# A nanobody against a ChrR-like cupin domain

The target is a ChrR-like cupin domain-containing protein from Anaerostipes, and the sequence used here may be a single domain of it.

Target sequence: MKEQKVVDVKRMDWFCRPTSTTGKMFGQKRLVEDPDMGMSIVMNRYPAGFTTERHRHPAAHGFYVLSGQIRSNDEYYGPGTVIWYEEGCIAEHGANAYEDLICLQISNKHFSIEYMDREMN

The site is a face of strands, bearing Phe15, Arg17, Pro18, Met25, Arg30, Glu33 and Val42, flanked by loops at Ser20–Thr22 and Lys109–Phe111. The binder is a nanobody of 118 residues that meets it with all three complementarity-determining regions (CDRs) and part of its framework.

Starting design: EVQLVESGGGLVQPGGSLRLSCTASGMILRNYFMGWYRQAPGNQRELAATITSKGIINYADSVKGRFTISRDKNTVYLQMNSLKPEDTAVYYCHLEEIYDWGGWIDYWGQGTQVTVSS

Computed backbone of the complex, before any changes:
Amino acid sequence: MKEQKVVDVKRMDWFCRPTSTTGKMFGQKRLVEDPDMGMSIVMNRYPAGFTTERHRHPAAHGFYVLSGQIRSNDEYYGPGTVIWYEEGCIAEHGANAYEDLICLQISNKHFSIEYMDREMN
Amino acid sequence: EVQLVESGGGLVQPGGSLRLSCTASGMILRNYFMGWYRQAPGNQRELAATITSKGIINYADSVKGRFTISRDKNTVYLQMNSLKPEDTAVYYCHLEEIYDWGGWIDYWGQGTQVTVSS
């Protein structure tokens, strides 16, 4: 890294976006991305009751819980917990029924976007 | 490289209507969403409306019932009715692809000004 990157999450607003498959809304603060290595750090806010679809993780990644509880493999984990999923793990994540979940998500790889033929343009 | 071309902004009186459009060119994978985010002077960029590649639509509370997002292939439209001065902003088209691994790759248009003024 040639330069220091400083990001103050208290000065950021939540970027609200849907999941691409289910369309459920959640918030993100996009903190760090290294496009050469593919590493990223984001802060996610999942509303109470939020759950993702089951999905395969071809790259290792994990969470650090800041507030609320993360559900993983039918267990709930509170602030200060790190959960790391190895490459290839199938997982479903969510918040509990009554608290928003705020966590860091750390991912260690990126992939190249494959361009395909287009019907328009 | 995906490119987004926006059009349809302008000046309109309160209660008026505008229709924004945004065309994506380049290659797009099967998992993505498109939408419109807006930024008024002195504010951070905020959600207006999104539509996923499977057709699931979300609106910010401030525009529900007045704005309608729709998609035809690689073009997204935002029909804005009953416009208010508070809707004055630069409207940015957004496309984001979902990755199997993590990180994000998103694309933003250059923005189109919408001004609602009497």

Residues are numbered sequentially along each chain, without an antibody numbering scheme. All structures and binding effects described here are computed predictions, and none is an experimental result. Each trial mutates the binder and is compared with the baseline, the best design up to that point.

## CDR2 and the target's Pro18

Trial 1, Gly26Val + Thr52Met + Ile98Leu, is predicted to stabilize the complex and becomes the baseline. The binder's Thr52 rests only on target Pro18, whereas the longer, flexible methionine also reaches Ser20 and Gly23. Leu98 keeps the isoleucine's contact with target Ser20, and Val26, like the glycine, makes no lasting contact. As the pose shifts, binder Lys54 gains hydrogen bonds to the backbone of target Ser20 and Thr21, binder Leu47 meets target Cys16, and binder Thr50 eases off Pro18. Broader coverage by Met52 is a plausible explanation, though its effect is not isolated.

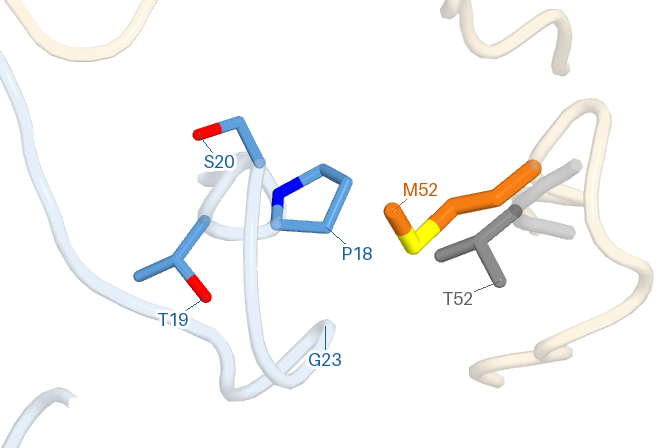
Thr52Met beside target Pro18, Thr19, Ser20 and Gly23, with the old side chain in gray, the new one in orange and target residues in blue. The close-ups each come from a single predicted structure, whose polar contacts are dashed; the description keeps to bonds found in a majority of the models.

Trial 2, Arg30Ser + Met52Tyr + Gly55Asp + Tyr99Gly, ranks far lower. The binder adopts a different pose, in which Tyr52 retains only Pro18 of the methionine's target partners, perhaps because a rigid ring follows this surface less easily. Gly99 forms a backbone hydrogen bond to target Arg17, where the tyrosine had merely grazed Ser20 and Ser112. Binder positions 30 and 55 stay clear of the target.

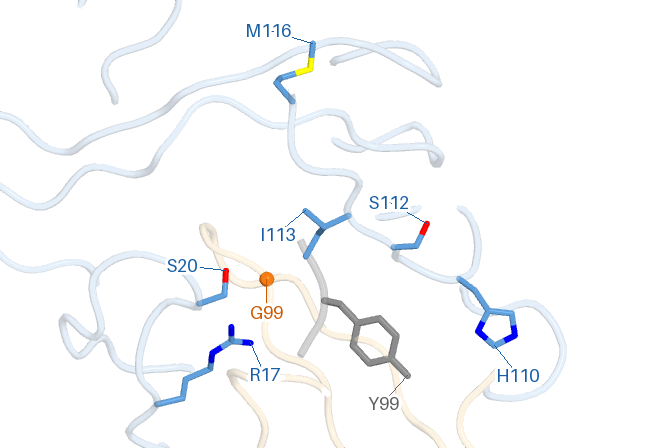
Tyr99Gly with target Arg17, Ser20, His110, Ser112, Ile113 and Met116.

Trial 3, Leu29Ser + Met52Tyr + Leu98Phe, is predicted to be strongly deleterious. No reliable pose emerges, so only the old contacts offer clues. The binder's Leu29 has no steady partner, but Met52 and Leu98 both lie against target Ser20, and aromatic rings at both positions may crowd that loop.

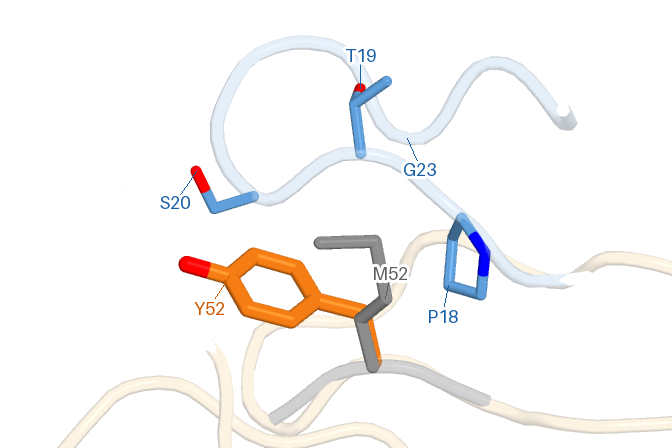
Met52Tyr, overlaid on the baseline pose, near target Pro18, Thr19, Ser20 and Gly23.

## The binder's aromatic side chains on the strand face

Trial 4, Phe33Trp + Ile56Gln + Trp101Gln + Trp104Asp, is predicted to destabilize the complex severely and leaves the binder's placement uncertain. In the baseline, Phe33 covers target Phe15, Arg17 and Pro18, Ile56 touches Gly23, Trp101 leans on His110, and Trp104 lies across Arg30, Glu33 and Val42. The mutations enlarge the first and make the others polar. Asp104 looks particularly costly, since it gives up a broad ring and could bring negative charge near target Glu33.

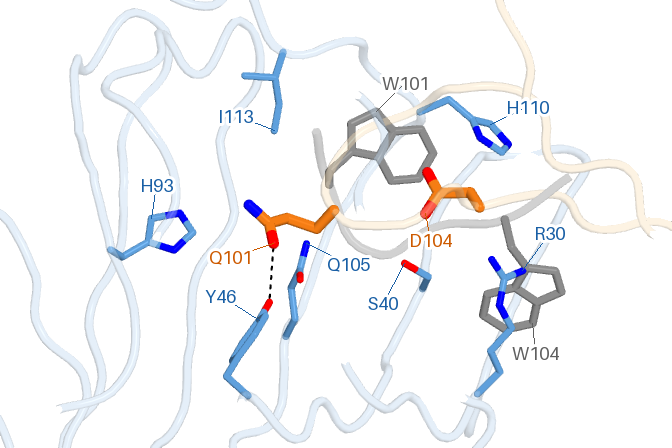
Trp101Gln and Trp104Asp with target residues including Arg30, Ser40 and His110.

Trial 5, Arg30Tyr + Lys54Arg + Glu96Arg + Trp104Asp, ranks much lower, with no dependable pose. The binder's Glu96 normally forms salt bridges with target Arg17 and Arg30, so an arginine here would be expected to turn attraction into repulsion. Trp104 is lost again. The change at 54 keeps the charge of a residue that bonds to the target backbone, and the binder's own Arg30 has no contact to lose.

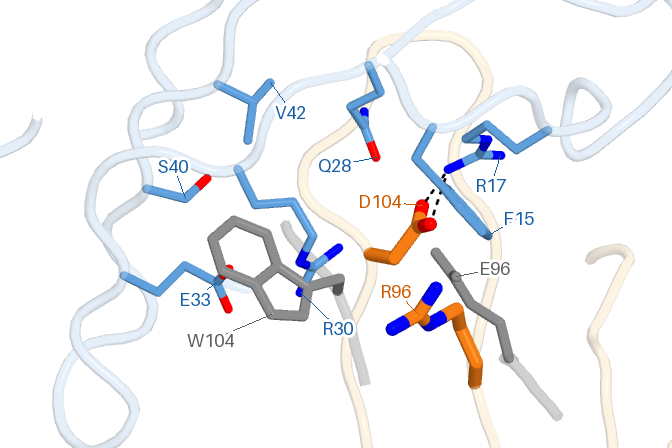
Trp104Asp and Glu96Arg with target residues including Arg17, Arg30, Glu33 and Val42.

Trial 6, Leu29Ser + Arg30Ser + Phe33Ile, is predicted to be highly deleterious and yields no trustworthy pose. Of these binder residues, only Phe33 steadily touches the target. A branched isoleucine probably cannot reproduce its flat face against Phe15, Arg17 and Pro18, although the serines could also alter the shape of CDR1.

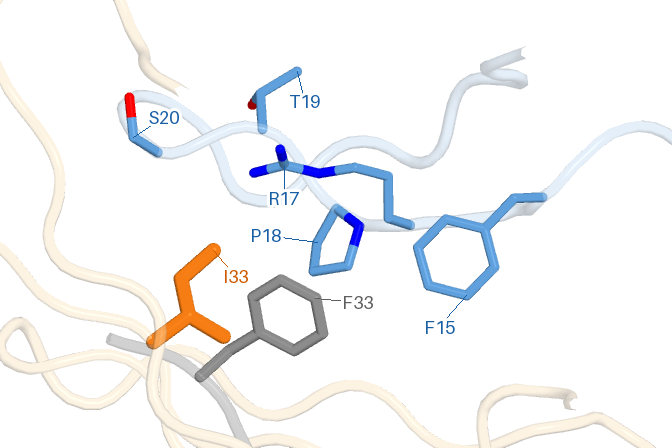
Phe33Ile beside target Phe15, Arg17, Pro18, Thr19 and Ser20.

## CDR3 and the target's Lys109–Phe111 loop

Trial 7, Asn58Tyr + Gly102Thr + Asp106Tyr, ranks lower. Tyr58 stays on target Met25 but lacks the asparagine's hydrogen bond to the Gly23 backbone. Thr102 loses the glycine's backbone bond to target Ser107 and only brushes His110, while Tyr106 trades a salt bridge with target Arg30 for a glancing touch. Binder Lys54 and Ile56 also lose their hold. The added bulk apparently does not repay the missing polar interactions.

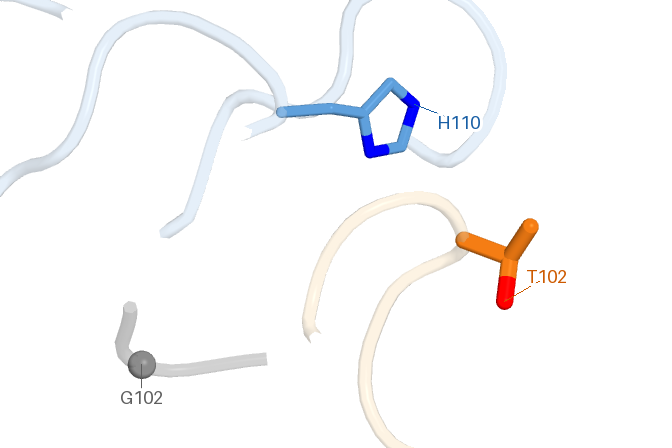
Gly102Thr near target His110, with the old binder overlaid on the new pose.

Trial 8, Leu29His + Tyr99Gln + Asp100Asn + Trp101Tyr, is predicted to be beneficial and becomes the baseline. The binder's Asp100 had hydrogen bonded to target Ser20; the neutral asparagine bonds to His110 instead. Tyr101 settles against target Phe111, whereas the tryptophan lay on His110. Gln99 just skims Phe111, and His29 remains out of contact. Pairing a polar partner with His110 and a ring with Phe111 may suit this loop better, but the four mutations share the credit.

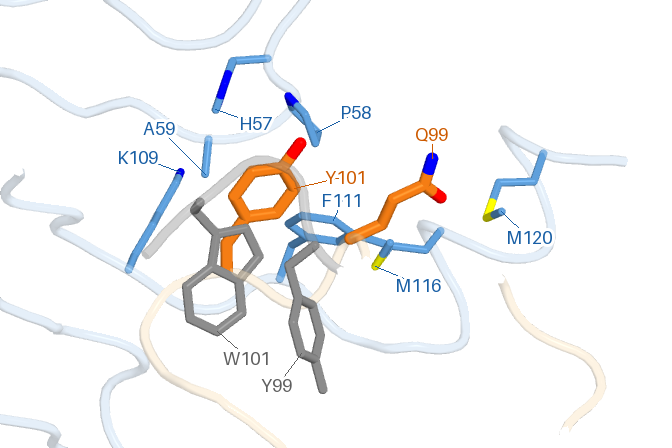
Trp101Tyr and Tyr99Gln near target residues including Pro58, Lys109 and Phe111, with the old binder overlaid on the new pose.

Trial 9, Phe33Met + Leu98Tyr + Asn100Phe + Gly102Arg, is predicted to destabilize the complex greatly, and no pose is well defined. The binder loses its ring at 33, gains bulk beside target Ser20, and gives up the side chain that bonds to His110. Gly102 lies close to target Glu33, Asp34, Gly38–Ser40, Ser107 and Lys109, where an arginine may not fit despite the nearby acids.

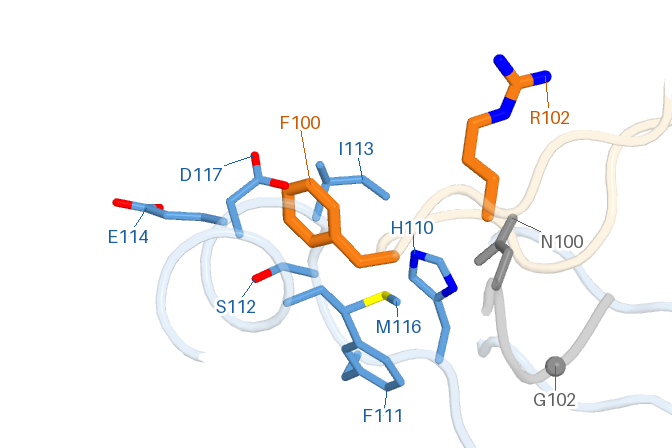
Asn100Phe and Gly102Arg, overlaid on the baseline pose, near target residues including His110, Phe111 and Ser112.

Trial 10, Arg30Ser + Phe33Leu + Tyr101Trp, ranks far below the baseline and gives no convincing pose. Tryptophan replaces the binder's tyrosine on target Phe111, but earlier baselines accommodated it, and binder Arg30 makes no steady contact. Suspicion therefore falls mainly on the loss of the Phe33 ring.

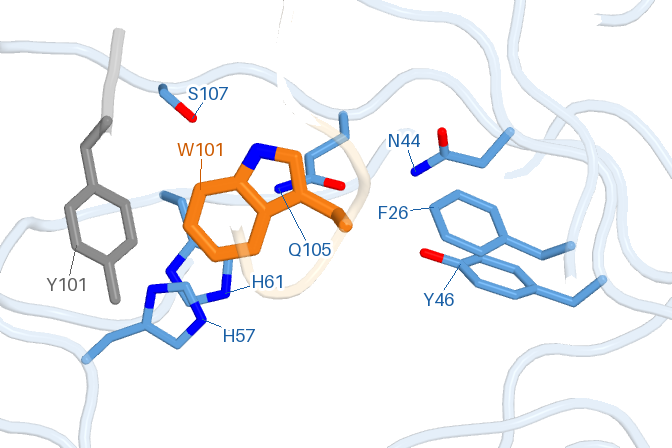
Tyr101Trp, overlaid on the baseline pose, with target residues including Tyr46, His57, Gln105 and Ser107.

Trial 11, Phe33Leu + Tyr101Phe + Gly102Ala, is predicted to be strongly deleterious. Here a pose is available: Leu33 holds target Pro18 but no longer covers Phe15 or Arg17. Phe101, lacking the tyrosine's hydroxyl, leaves Phe111 and scarcely reaches Ser40. Ala102 presses on target Gly38 and Lys109, while binder Leu47 and Ile56 lose their contacts with Cys16 and Gly23. Even conservative mutations, taken together, seem able to loosen distant parts of the interface.

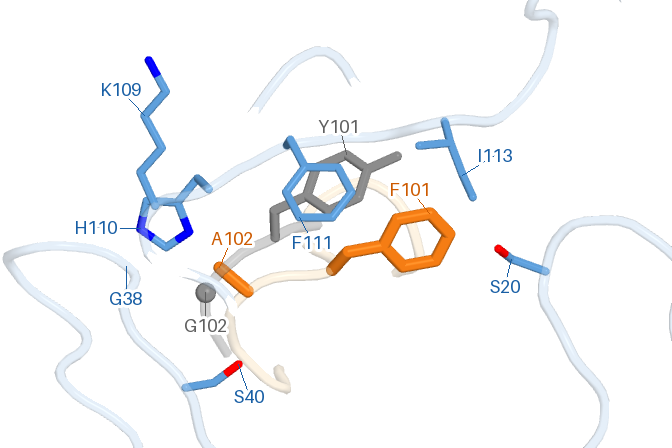
Tyr101Phe and Gly102Ala with target residues including Gly38, Ser40, Lys109 and Phe111.

Trial 12, Lys54Tyr + Asn100Gly + Gly102Gln + Gly103Ser, ranks much lower, and the pose is unresolved. The mutations replace the binder residues that hydrogen bond to target Thr21 and His110. They also add side chains at both glycines, which sit close to target Glu33, Gly38 and Ser40 and may allow a turn that other residues make less readily.

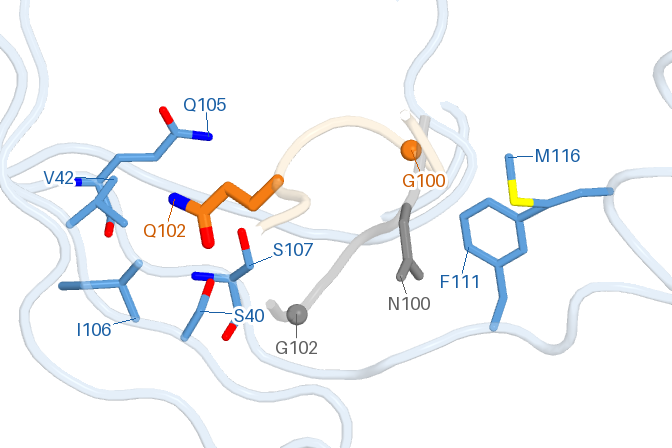
Gly102Gln and Asn100Gly, overlaid on the baseline pose, near target residues including Ser40, Ser107 and Phe111.

## Around the target's Phe15, Arg17 and Arg30

Trial 13, Thr50Trp + His94Trp + Glu96Val + Gly103Lys, is predicted to destabilize the complex sharply, leaving no credible pose. The binder's Thr50 lightly touches target Pro18 and Met25, and His94 rests on Phe15, so tryptophans may overfill these spaces. Valine cannot form the salt bridges of Glu96, and lysine puts a long chain where a glycine lies near the target.

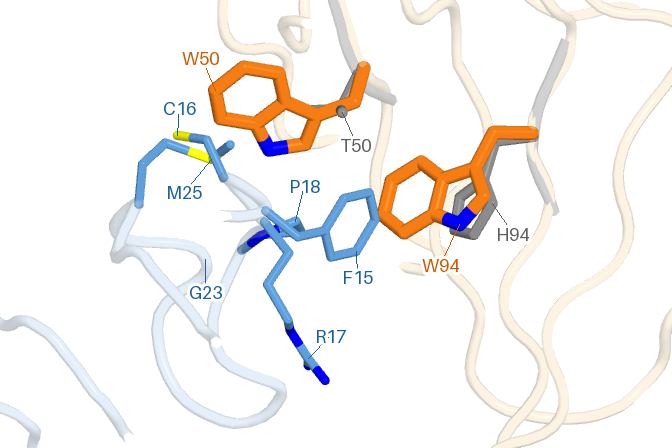
Thr50Trp and His94Trp, overlaid on the baseline pose, near target residues including Phe15, Pro18 and Met25.

Trial 14, Thr50Asp + Glu96Val + Leu98Gly + Asn100Asp, is predicted to be severely deleterious, with the binder's position again unsettled. The acid facing target Arg17 and Arg30 disappears, as does the side chain against Ser20, while a charge arrives beside nonpolar Pro18 and Met25. Asp100 was present in earlier baselines, making it a less likely cause.

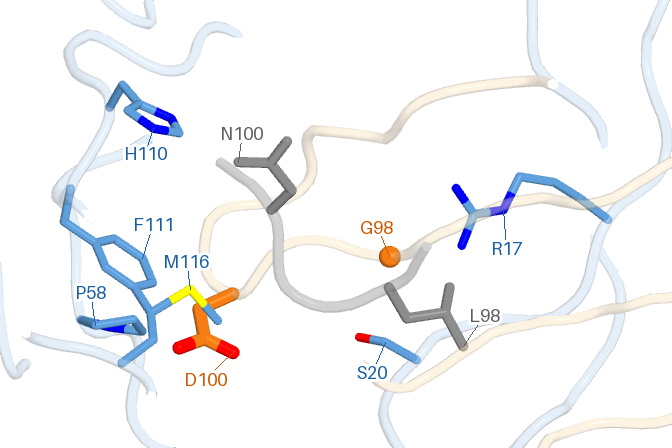
Asn100Asp and Leu98Gly, overlaid on the baseline pose, near target residues including Arg17, Ser20 and His110.

Trial 15, Phe33Leu + Asn100Ile + Tyr101Met, ranks far lower. Leu33 once more reaches only target Pro18, and binder Met52 slips off that proline. Ile100 exchanges the hydrogen bond to target His110 for contact with Phe111, while Met101 moves from Phe111 to His57. Binder Gly103 gains a backbone bond to target Ser40, which apparently cannot offset the losses.

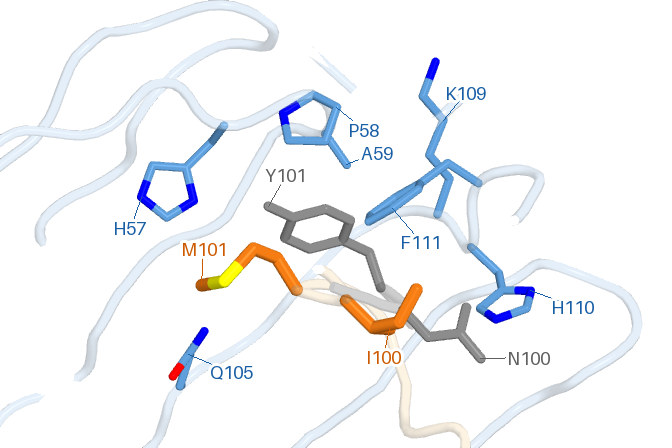
Tyr101Met and Asn100Ile with target residues including His57, His110 and Phe111.

Trial 16, Gly102Gln + Gly103Lys + Trp104Leu, is predicted to destabilize the complex heavily and produces no reliable pose. In the baseline, Trp104 spans target Arg30, Val32, Glu33 and Val42, and its backbone hydrogen bonds to Glu33. Leucine is nonpolar but probably too small to cover the same area, and the loss of the adjacent glycines may distort CDR3.

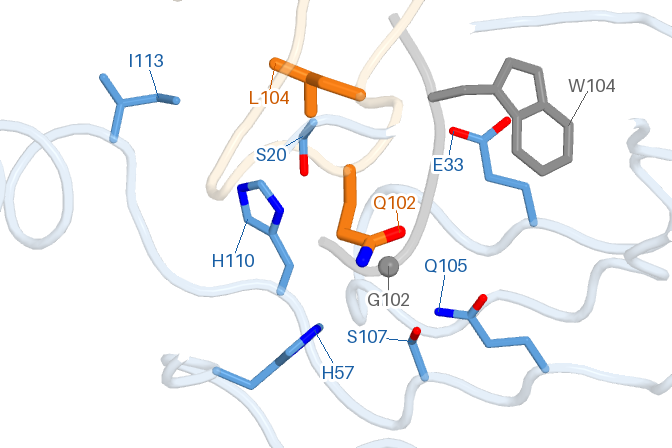
Gly102Gln and Trp104Leu, overlaid on the baseline pose, near target residues including Glu33, Ser107 and His110.

Trial 17, Arg30Asp + Thr50Val + Glu96Asp, is predicted to be roughly neutral, and the baseline is kept. The shorter Asp96 retains the salt bridge to target Arg30 but loses the one to Arg17. Val50 grazes target Pro18 and Met25 much as the similarly sized threonine does, binder position 30 remains out of contact, and binder Gly103 gains a backbone bond to target Ser40. The Arg17 bridge thus appears dispensable, at least in this combination.

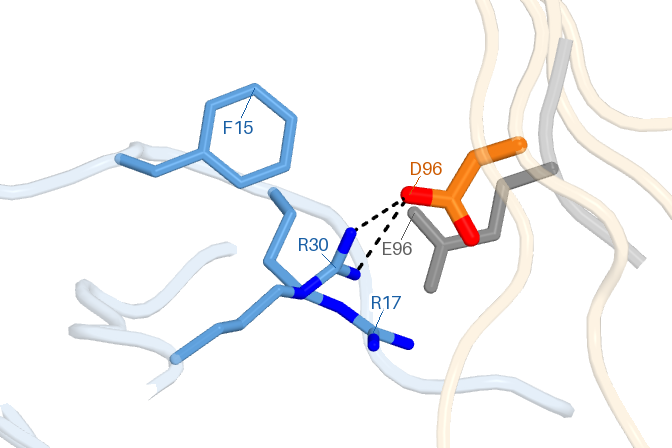
Glu96Asp beside target Phe15, Arg17 and Arg30.

## The interface as a whole

The best design is that of trial 8, carrying Gly26Val + Leu29His + Thr52Met + Ile98Leu + Tyr99Gln + Asp100Asn + Trp101Tyr. It ranks far higher than the starting design, and its interface is predicted with moderate confidence.

Final design: EVQLVESGGGLVQPGGSLRLSCTASVMIHRNYFMGWYRQAPGNQRELAATIMSKGIINYADSVKGRFTISRDKNTVYLQMNSLKPEDTAVYYCHLEELQNYGGWIDYWGQGTQVTVSS

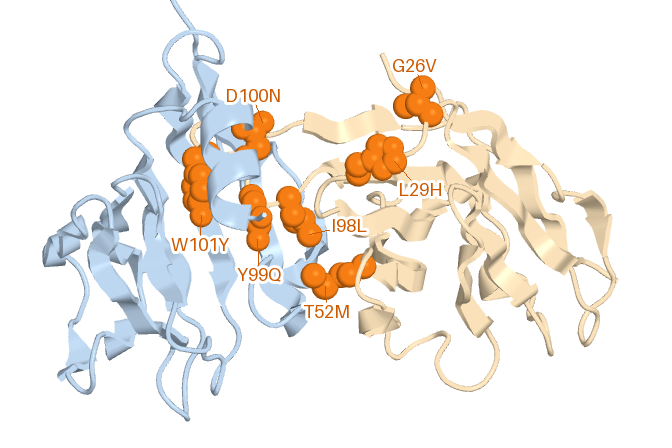
The final complex, with the target in pale blue, the binder in pale orange and side chains that differ from the start as orange spheres.

Because every trial combines mutations, the preferences at single positions are inferences. On the strand face, the predictions favor phenylalanine at binder position 33 over target Phe15, Arg17 and Pro18, tryptophan at 104 across Arg30 to Glu33 and Val42, and acids at 96 and 106 facing target Arg30. The binder's Tyr37, His94 and Trp108 surround target Phe15, and Leu47 covers Cys16 and Met25.

Along the target's Pro18–Gly23 stretch, they favor flexible or aliphatic side chains, as in binder Met52, Ile56 and Leu98, with Lys54 and Asn58 bonding to the target backbone. At the other loop, they favor Asn100 for target His110 and Tyr101 for Phe111, followed by glycines at 102 and 103.

The changes to avoid, on this computed evidence, are replacing Phe33 or Trp104, removing the negative charge at 96 or 106, placing large rings at 50, 52 or 98, and adding side chains to the CDR3 glycines.